Target, a polymerase nucleotidyl transferase domain-containing protein: MELREIKNKTLPILRRYGAIRAGLFGSYVRGEIKEDSDIDILVEIEKDISLLDFVGMKLEIEEVLGREVDLVEYNTIKPLLKERILEEQVVIL

Starting nanobody, numbered sequentially rather than by an antibody scheme: QVQLVESGGGLVQAGGSLRLSCTASGRTFSVVAMAWFRQAPGKERDRVSAIVLKDGTTWYHDSVKGRFTISRDNAKNTVYLQMNSLKPEDTAVYYCAALEIDYSSRSAKYKYWGQGTQVTVSS

Folding the sequences together gives this model.
Amino acid sequence: MELREIKNKTLPILRRYGAIRAGLFGSYVRGEIKEDSDIDILVEIEKDISLLDFVGMKLEIEEVLGREVDLVEYNTIKPLLKERILEEQVVIL
Amino acid sequence: QVQLVESGGGLVQAGGSLRLSCTASGRTFSVVAMAWFRQAPGKERDRVSAIVLKDGTTWYHDSVKGRFTISRDNAKNTVYLQMNSLKPEDTAVYYCAALEIDYSSRSAKYKYWGQGTQVTVSS
């Protein structure tokens, strides 16, 4: 699945949940894709949403992509990984 | 630790039906949703369906909408996938996966997977 297609399918869902920033990262943007690779998405959501709403967003994005999605908030990136992840990301929102 | 046991796979003629079951045991308090994935040889692993255990909200891959139904029985820690109008392209190993929440990092990952059950649909 191309990065452009991922963006086009996920953007409406991200906007509906109130996301104000989002990016793709991980194996898809590094070109290290395996048969069982997930699609890694960073998101910043303007208002606090419940943990269950966060799960719902993940599951809805997985529905449109047909693939496992790892949904990560920008403020929860592990400190050791933060610089690398932010440098490699492809911003989509 | 969560263990997932699938059952219900087998050989069926096109147009037929199968019902898969997945029972979770162990420390299931962090499991918020369960999903079915499938993978055919040489293909990527697809997410077929998912259900939120608390409220029963469901999702389906477009290729199975109207034919497959996911459901849950929380008293038995079990989810089901009713597969109707089966087609040869539904042939795959079907995996149950449990979505675990990590409250400290606000992340959700499919941490626990079953061993898979083979579904074969003949013409």
């Amino acid at each position: 699945m191309e990065l452009r297609e991922i963006k086009n399918k996920t953007l409406p869902i991200l906007r509906r949940y109130g996301a104000i920033r989002a990016g793709l990262f991980g194996s898809y943007v590094r070109g290290e894709i395996k048969e069982d690779s997930d699609i890694d998405i960073l998101v910043e959501i303007e208002k606090d949403i419940s943990l269950l709403d966060f799960v719902g967003m993940k599951l809805e994005i997985e529905e449109v992509l047909g693939r496992e999605v790892d949904l990560v908030e920008y403020n929860t990136i592990k400190p050791l990984l933060k610089e690398r992840i932010l440098e490699e990301q492809v911003v989509i929102l | 630790q969560v263990q997932l046991v699938e059952s219900g796979g087998g050989l069926v003629q096109a147009g037929g039906s199968l019902r898969l079951s997945c029972t979770a045991s162990g420390r299931t308090f962090s499991v918020v949703a369960m999903a079915w994935f499938r993978q055919a040889p040489g293909k990527e692993r697809d997410r077929v369906s998912a259900i939120v255990l608390k409220d029963g909200t469901t999702w389906y891959h477009d290729s199975v909408k109207g034919r497959f139904t996911i459901s849950r029985d929380n008293a038995k820690n079990t989810v089901y996938l009713q597969m109707n109008s089966l087609k040869p392209e539904d042939t795959a190993v079907y995996y149950c996966a449990a979505l675990e929440i990590d409250y400290s990092s606000r992340s959700a990952k499919y941490k626990y997977w079953g061993q898979g059950t083979q579904v074969t649909v003949s013409s």

The site was a largely helical face, with hydrophobic target residues Leu51, Val55 and Leu59 flanked by charged ones such as Lys58, Glu62, Glu68 and Glu73. The nanobody covered it with its CDRs and part of its framework. All structures and effects here came from prediction, and none was measured.

The first candidate, I101L/R106P, underperformed badly in silico and could not be docked reliably. In CDR3, Ile101 had rested against target Leu51 and Val55, while Arg106 had touched Leu51, hydrogen-bonded to the Ile49 backbone and formed a salt bridge with Glu73. Proline can supply neither polar interaction, making it the likelier culprit.

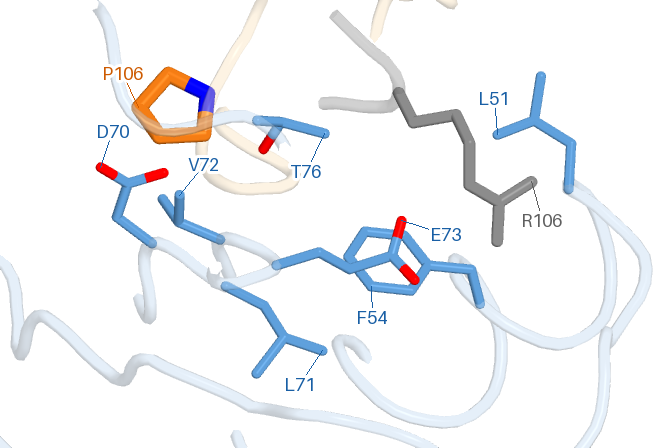
R106P overlaid on the earlier pose near Leu51 and Glu73, with the old side chain gray, the new one orange and target residues blue. Throughout, dashed lines are the polar contacts of just the one model drawn; the text counts only contacts that most of the models share.

K54A/L99F/K109P was predicted to bind far more weakly, with no dependable placement. CDR2's Lys54 had only grazed the target, but in CDR3, Leu99 had lain against target Lys58 and Lys109 had paired with Asp70. Losing that charge pair and stiffening the loop may both have hurt.

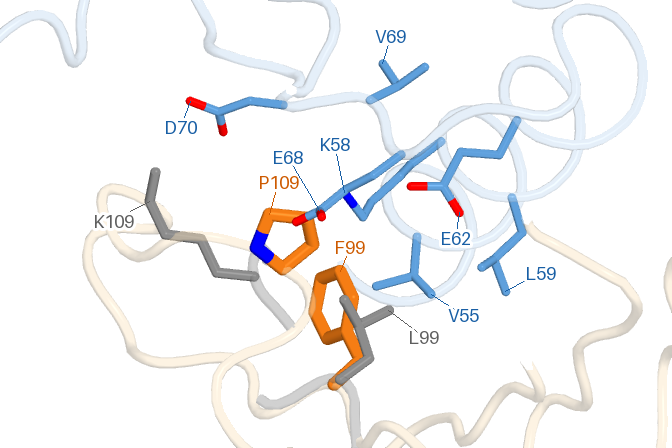
L99F and K109P overlaid on the earlier pose, near target Lys58 and Asp70.

V52F/I101F/A108F came out far behind in the prediction, its binding mode unresolved. CDR2's Val52 had brushed target Leu59, and CDR3's Ala108 had brushed Val55 and Lys58. Phenylalanines there and at 101 may have been too bulky, even for a partly hydrophobic surface.

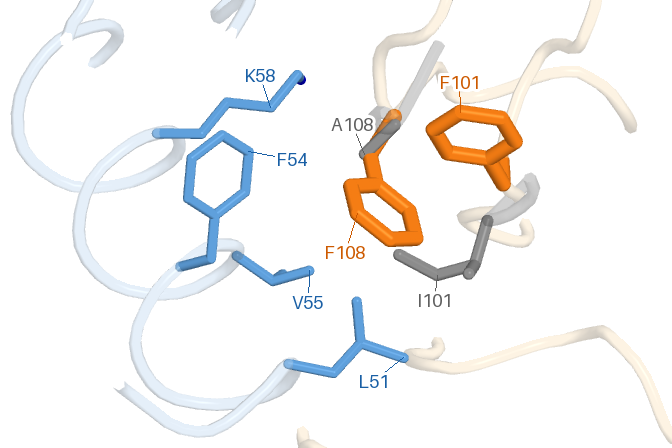
A108F and I101F beside target Leu51, Val55 and Lys58.

T57R/S105R outperformed the start in silico and became the running best. Thr57 in CDR2 had made no steady contact, whereas Arg57 formed a salt bridge with target Asp53 and a hydrogen bond to the Leu52 backbone. Arg105 in CDR3 only skimmed target Val72, Thr76 and Lys78, so Arg57 seemed the more plausible contributor. Elsewhere, the nanobody gained contacts with target Leu52 and Phe54 but lost some framework packing.

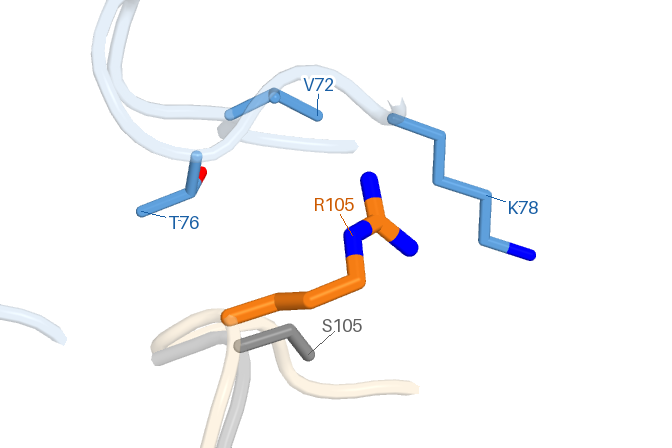
S105R near target Val72, Thr76 and Lys78.

L99H/R106P was predicted to be strongly deleterious, and the complex became uncertain. Proline again removed the bonds from Arg106 to target Ile49 and Glu73, while histidine put a polar ring where Leu99 had met Lys58.

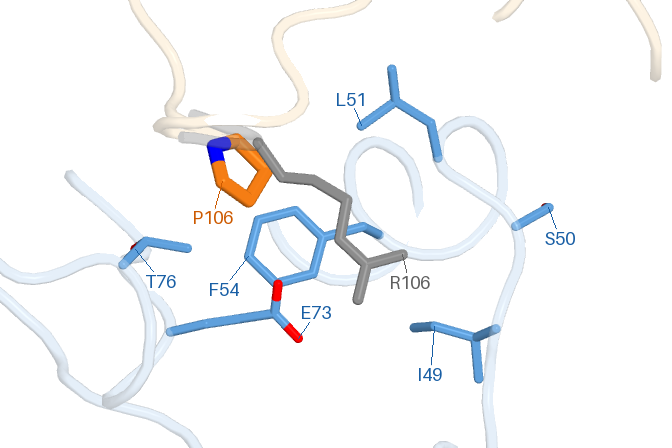
R106P with target Ile49, Leu51, Phe54 and Glu73.

With K54F/D55W/R105N, the candidate fell far behind in the prediction and found no convincing orientation. CDR2's Lys54 and Asp55 had both leaned on target Leu52, and Arg105 had been peripheral. Two neighboring aromatics might have crowded that edge or reshaped the loop.

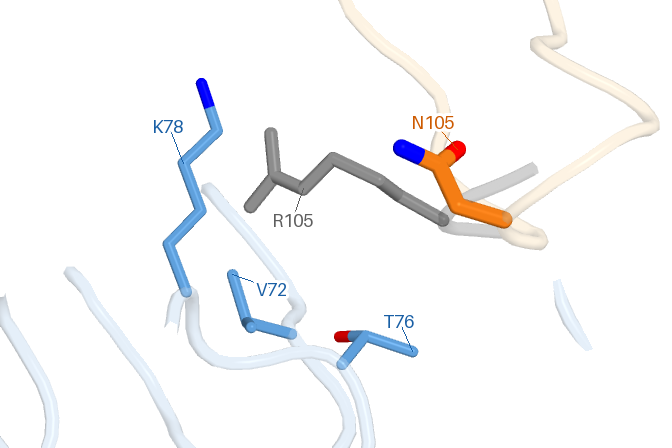
R105N near target Val72, Thr76 and Lys78.

R57T/I101L underperformed the running best by a wide margin in silico, without a trustworthy complex. Threonine gave up the salt bridge to target Asp53, and leucine shifted the branching of the side chain facing Leu51. Since the start had docked with Thr57, the lost bridge alone hardly explained this.

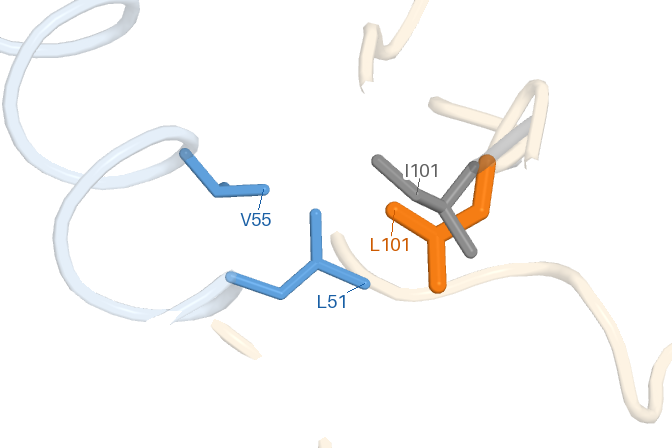
I101L beside target Leu51 and Val55.

S30D/R57T/R105S was predicted to bind more weakly. It amounted to the starting nanobody with an aspartate in CDR1, where position 30 made no steady contact before or after. Thr57 no longer reached target Leu52 or Asp53, and Ser105 merely grazed Thr76. This fitted a useful role for Arg57 without isolating it.

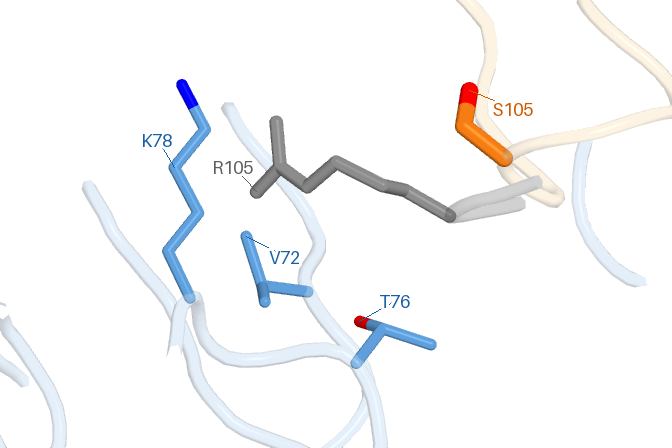
R105S near target Val72, Thr76 and Lys78.

For L99S/A108E the prediction was sharply deleterious, leaving the docking in doubt. Leu99 and Ala108 had both nestled against target Lys58, with the Ala108 backbone hydrogen-bonding to it. Serine offered less nonpolar surface, and glutamate, though complementary to lysine, may have been too large or too near the target's acidic residues.

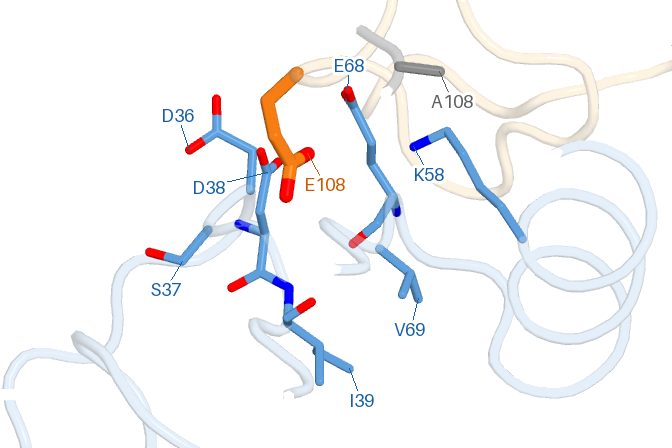
A108E overlaid on the earlier pose, near target Asp36, Asp38, Lys58 and Glu68.

R105K/Y110L lagged far behind in the prediction and could not be placed with confidence. Lysine kept the charge at a marginal position. Leucine, however, lacked the ring and hydroxyl of CDR3's Tyr110, which had lain against target Glu62 and Glu68 and hydrogen-bonded to Glu62, so it was the stronger suspect.

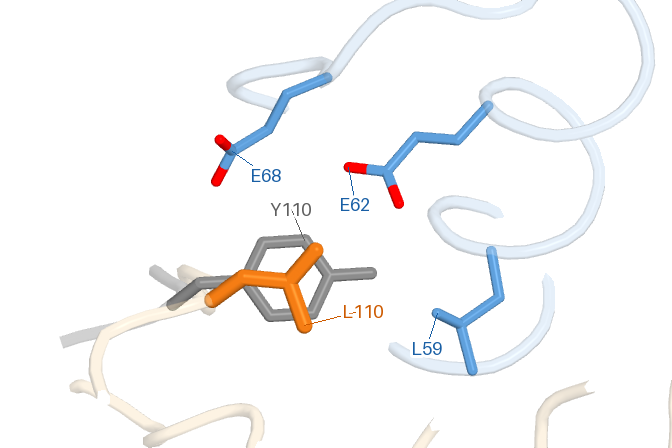
Y110L with target Leu59, Glu62 and Glu68.

R105G/R106K/Y110F was predicted to bind much more weakly, though it still docked. Gly105 made no steady contact. Lys106 kept the salt bridge to target Glu73 but lost Ile49, Leu51 and Phe54, while Phe110 lost the Glu62 hydrogen bond and settled against Leu59. Preserving charge and aromaticity was apparently not enough in this combination.

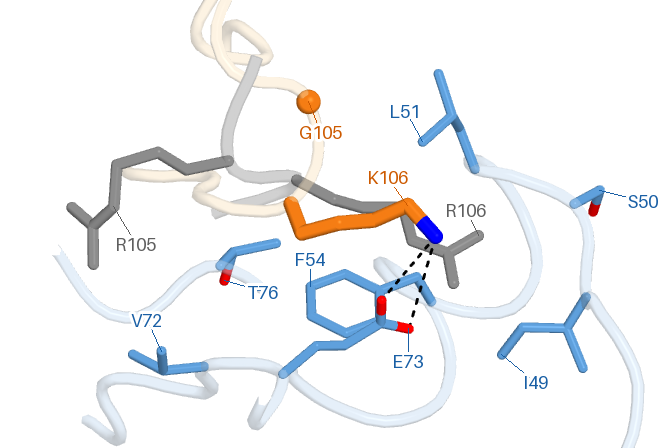
R106K and R105G near target Leu51, Phe54, Glu73 and Thr76.

A33G/R106V/Y110V heavily underperformed in silico, with no clear binding mode. Ala33 in CDR1 had only brushed target Val55 and Leu59. The short, nonpolar valines could reproduce neither the Glu73 salt bridge nor the Glu62 hydrogen bond, which probably mattered more.

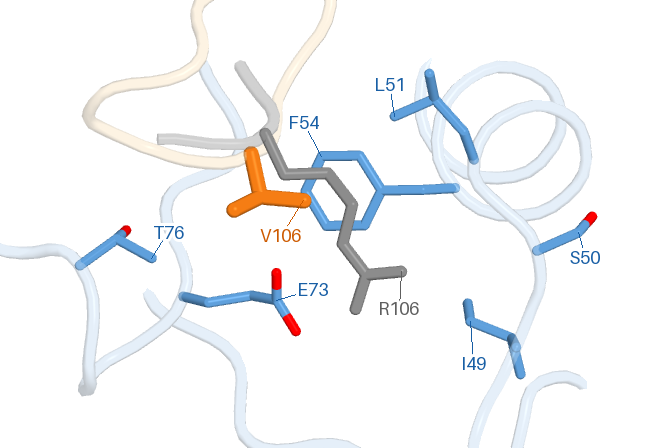
R106V overlaid on the earlier pose, near target Leu51, Phe54 and Glu73.

L99F/Y103D/Y110W came out a long way behind in the prediction, while still forming a defined complex. Phe99 kept target Lys58 and added Val55, but Asp103 abandoned the Leu51 contact that tyrosine had made from CDR3, and Arg106 lost it too. Trp110 touched target Leu59 and Glu68 without bonding to Glu62. Those losses plausibly outweighed the new packing.

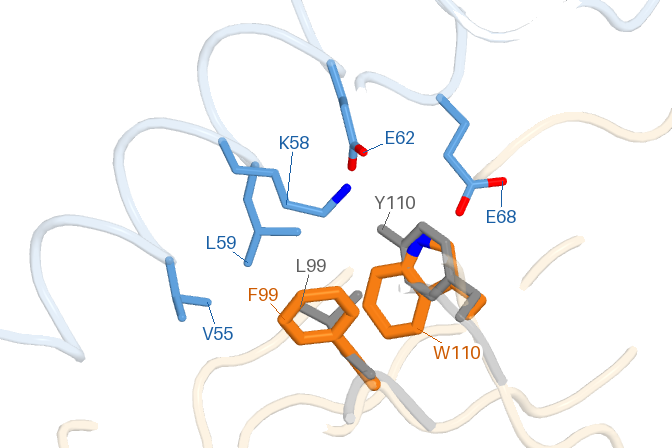
Y110W and L99F among target Val55, Lys58, Leu59, Glu62 and Glu68.

R106P/S107N/Y110R was predicted to be highly deleterious, and its position on the target was unclear. Ser107 had only skimmed target Phe54 and Leu71. Arginine at 110 might have suited the nearby glutamates, but it came with the loss of both the tyrosine ring and Arg106.

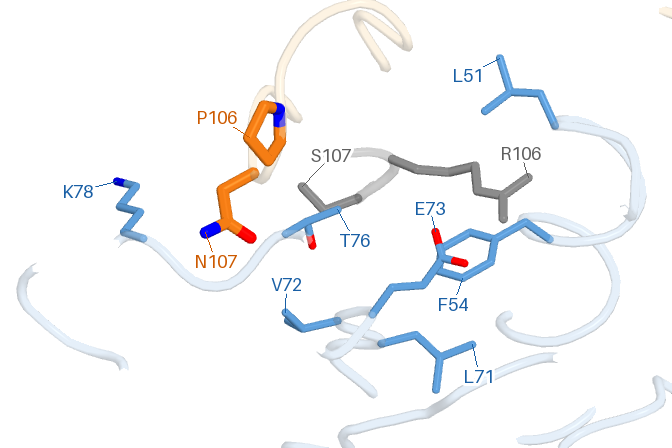
R106P and S107N overlaid on the earlier pose, near target Phe54, Leu71 and Glu73.

Under D55T/Y103V/R106Y, predicted binding was far weaker and no reliable arrangement emerged. Threonine replaced the aspartate adjoining target Leu52, valine shortened a side chain that had covered Leu51, and tyrosine could not form a salt bridge with Glu73. The two CDR3 replacements probably undermined the same patch.

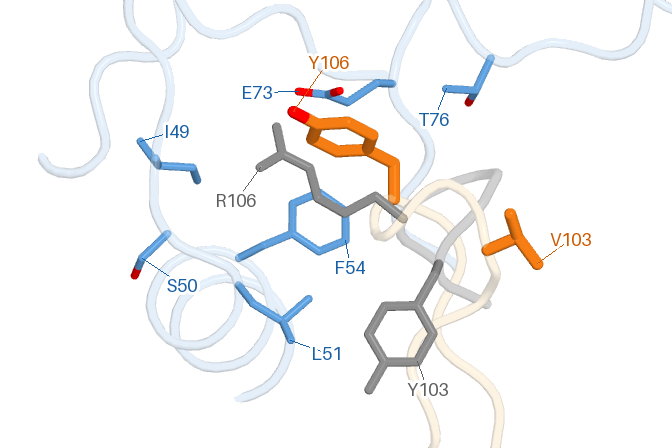
R106Y and Y103V near target Leu51, Phe54 and Glu73.

W59Y/I101L/R105S strongly outperformed the running best in silico and took its place. In CDR2, Tyr59 kept the tryptophan's contacts with target Leu59, Glu60 and Glu63 but released Gly56. Leu101 still met target Leu51, and Ser105 grazed Thr76. Framework residues Phe37 and Glu44 regained their packing with target Glu68 and Arg67, and the Arg45 backbone bonded to that of Glu35, although some contact with Leu52 and Phe54 was lost. The smaller ring may have let the framework sit closer, but no single replacement could be credited. Leu101, present in two earlier losers, was evidently acceptable in this setting.

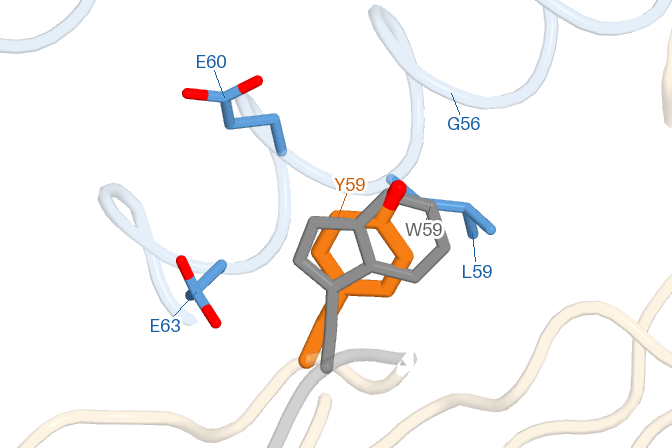
W59Y with target Gly56, Leu59, Glu60 and Glu63.

A33S/D55F/Y59W finished far behind the new running best in the prediction, without a credible docking. Ala33 and Asp55 had only lightly touched target Leu59 and Leu52, respectively, while Tyr59 had lain along the helix. Tryptophan had docked in earlier designs, so the polar serine or bulky phenylalanine may have shared the blame.

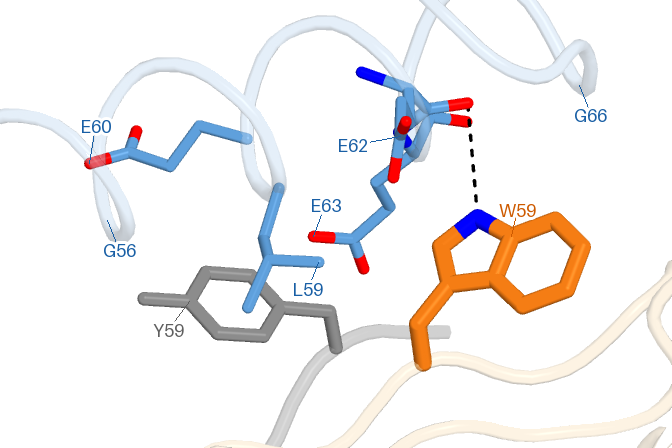
Y59W with target Gly56, Leu59, Glu60 and Glu63.

The best design overall carried T57R/W59Y/I101L. It had a confidently modelled interface and was predicted to bind far more tightly than the start.

Final nanobody: QVQLVESGGGLVQAGGSLRLSCTASGRTFSVVAMAWFRQAPGKERDRVSAIVLKDGRTYYHDSVKGRFTISRDNAKNTVYLQMNSLKPEDTAVYYCAALELDYSSRSAKYKYWGQGTQVTVSS

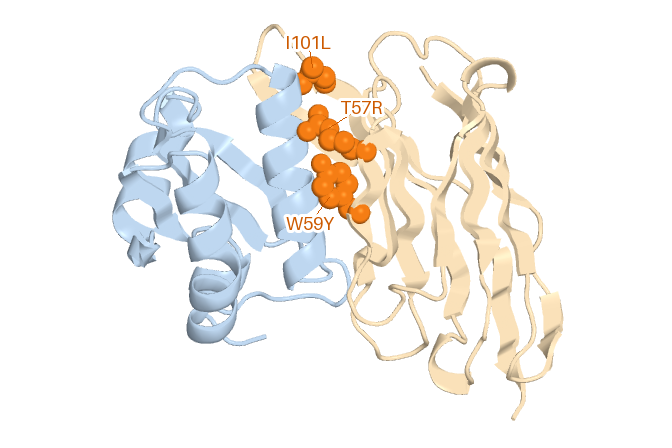
The whole final complex, with the target pale blue, the nanobody pale orange and side chains that differ from the start as orange spheres.

For this target, the predictions favored nonpolar cover for the helical face, surrounded by matched polar partners. In the best design, nanobody Leu101 and Tyr103 covered target Leu51, Val32 met Val55, Leu99 met Lys58, and Tyr59 lay along Leu59, Glu60 and Glu63. Nanobody Arg106 and Lys109 paired with target Glu73 and Asp70, while Tyr110 supplied a ring and a hydrogen bond to Glu62. Framework residues Glu44, Arg45 and Arg47 added salt bridges to target Arg67, Glu68 and Glu62, respectively. Arg57 was present in both improved designs, although its Asp53 bridge was not among the final model's main contacts.

The predictions argued for keeping Arg106 and Tyr110, since every candidate replacing either fell far behind, even with lysine and phenylalanine. They also disfavored proline in CDR3, polar residues at 99, short side chains at 103, and extra bulk at 52, 54, 55 or 108. Because replacements always came in groups, these preferences remained inferences about each position.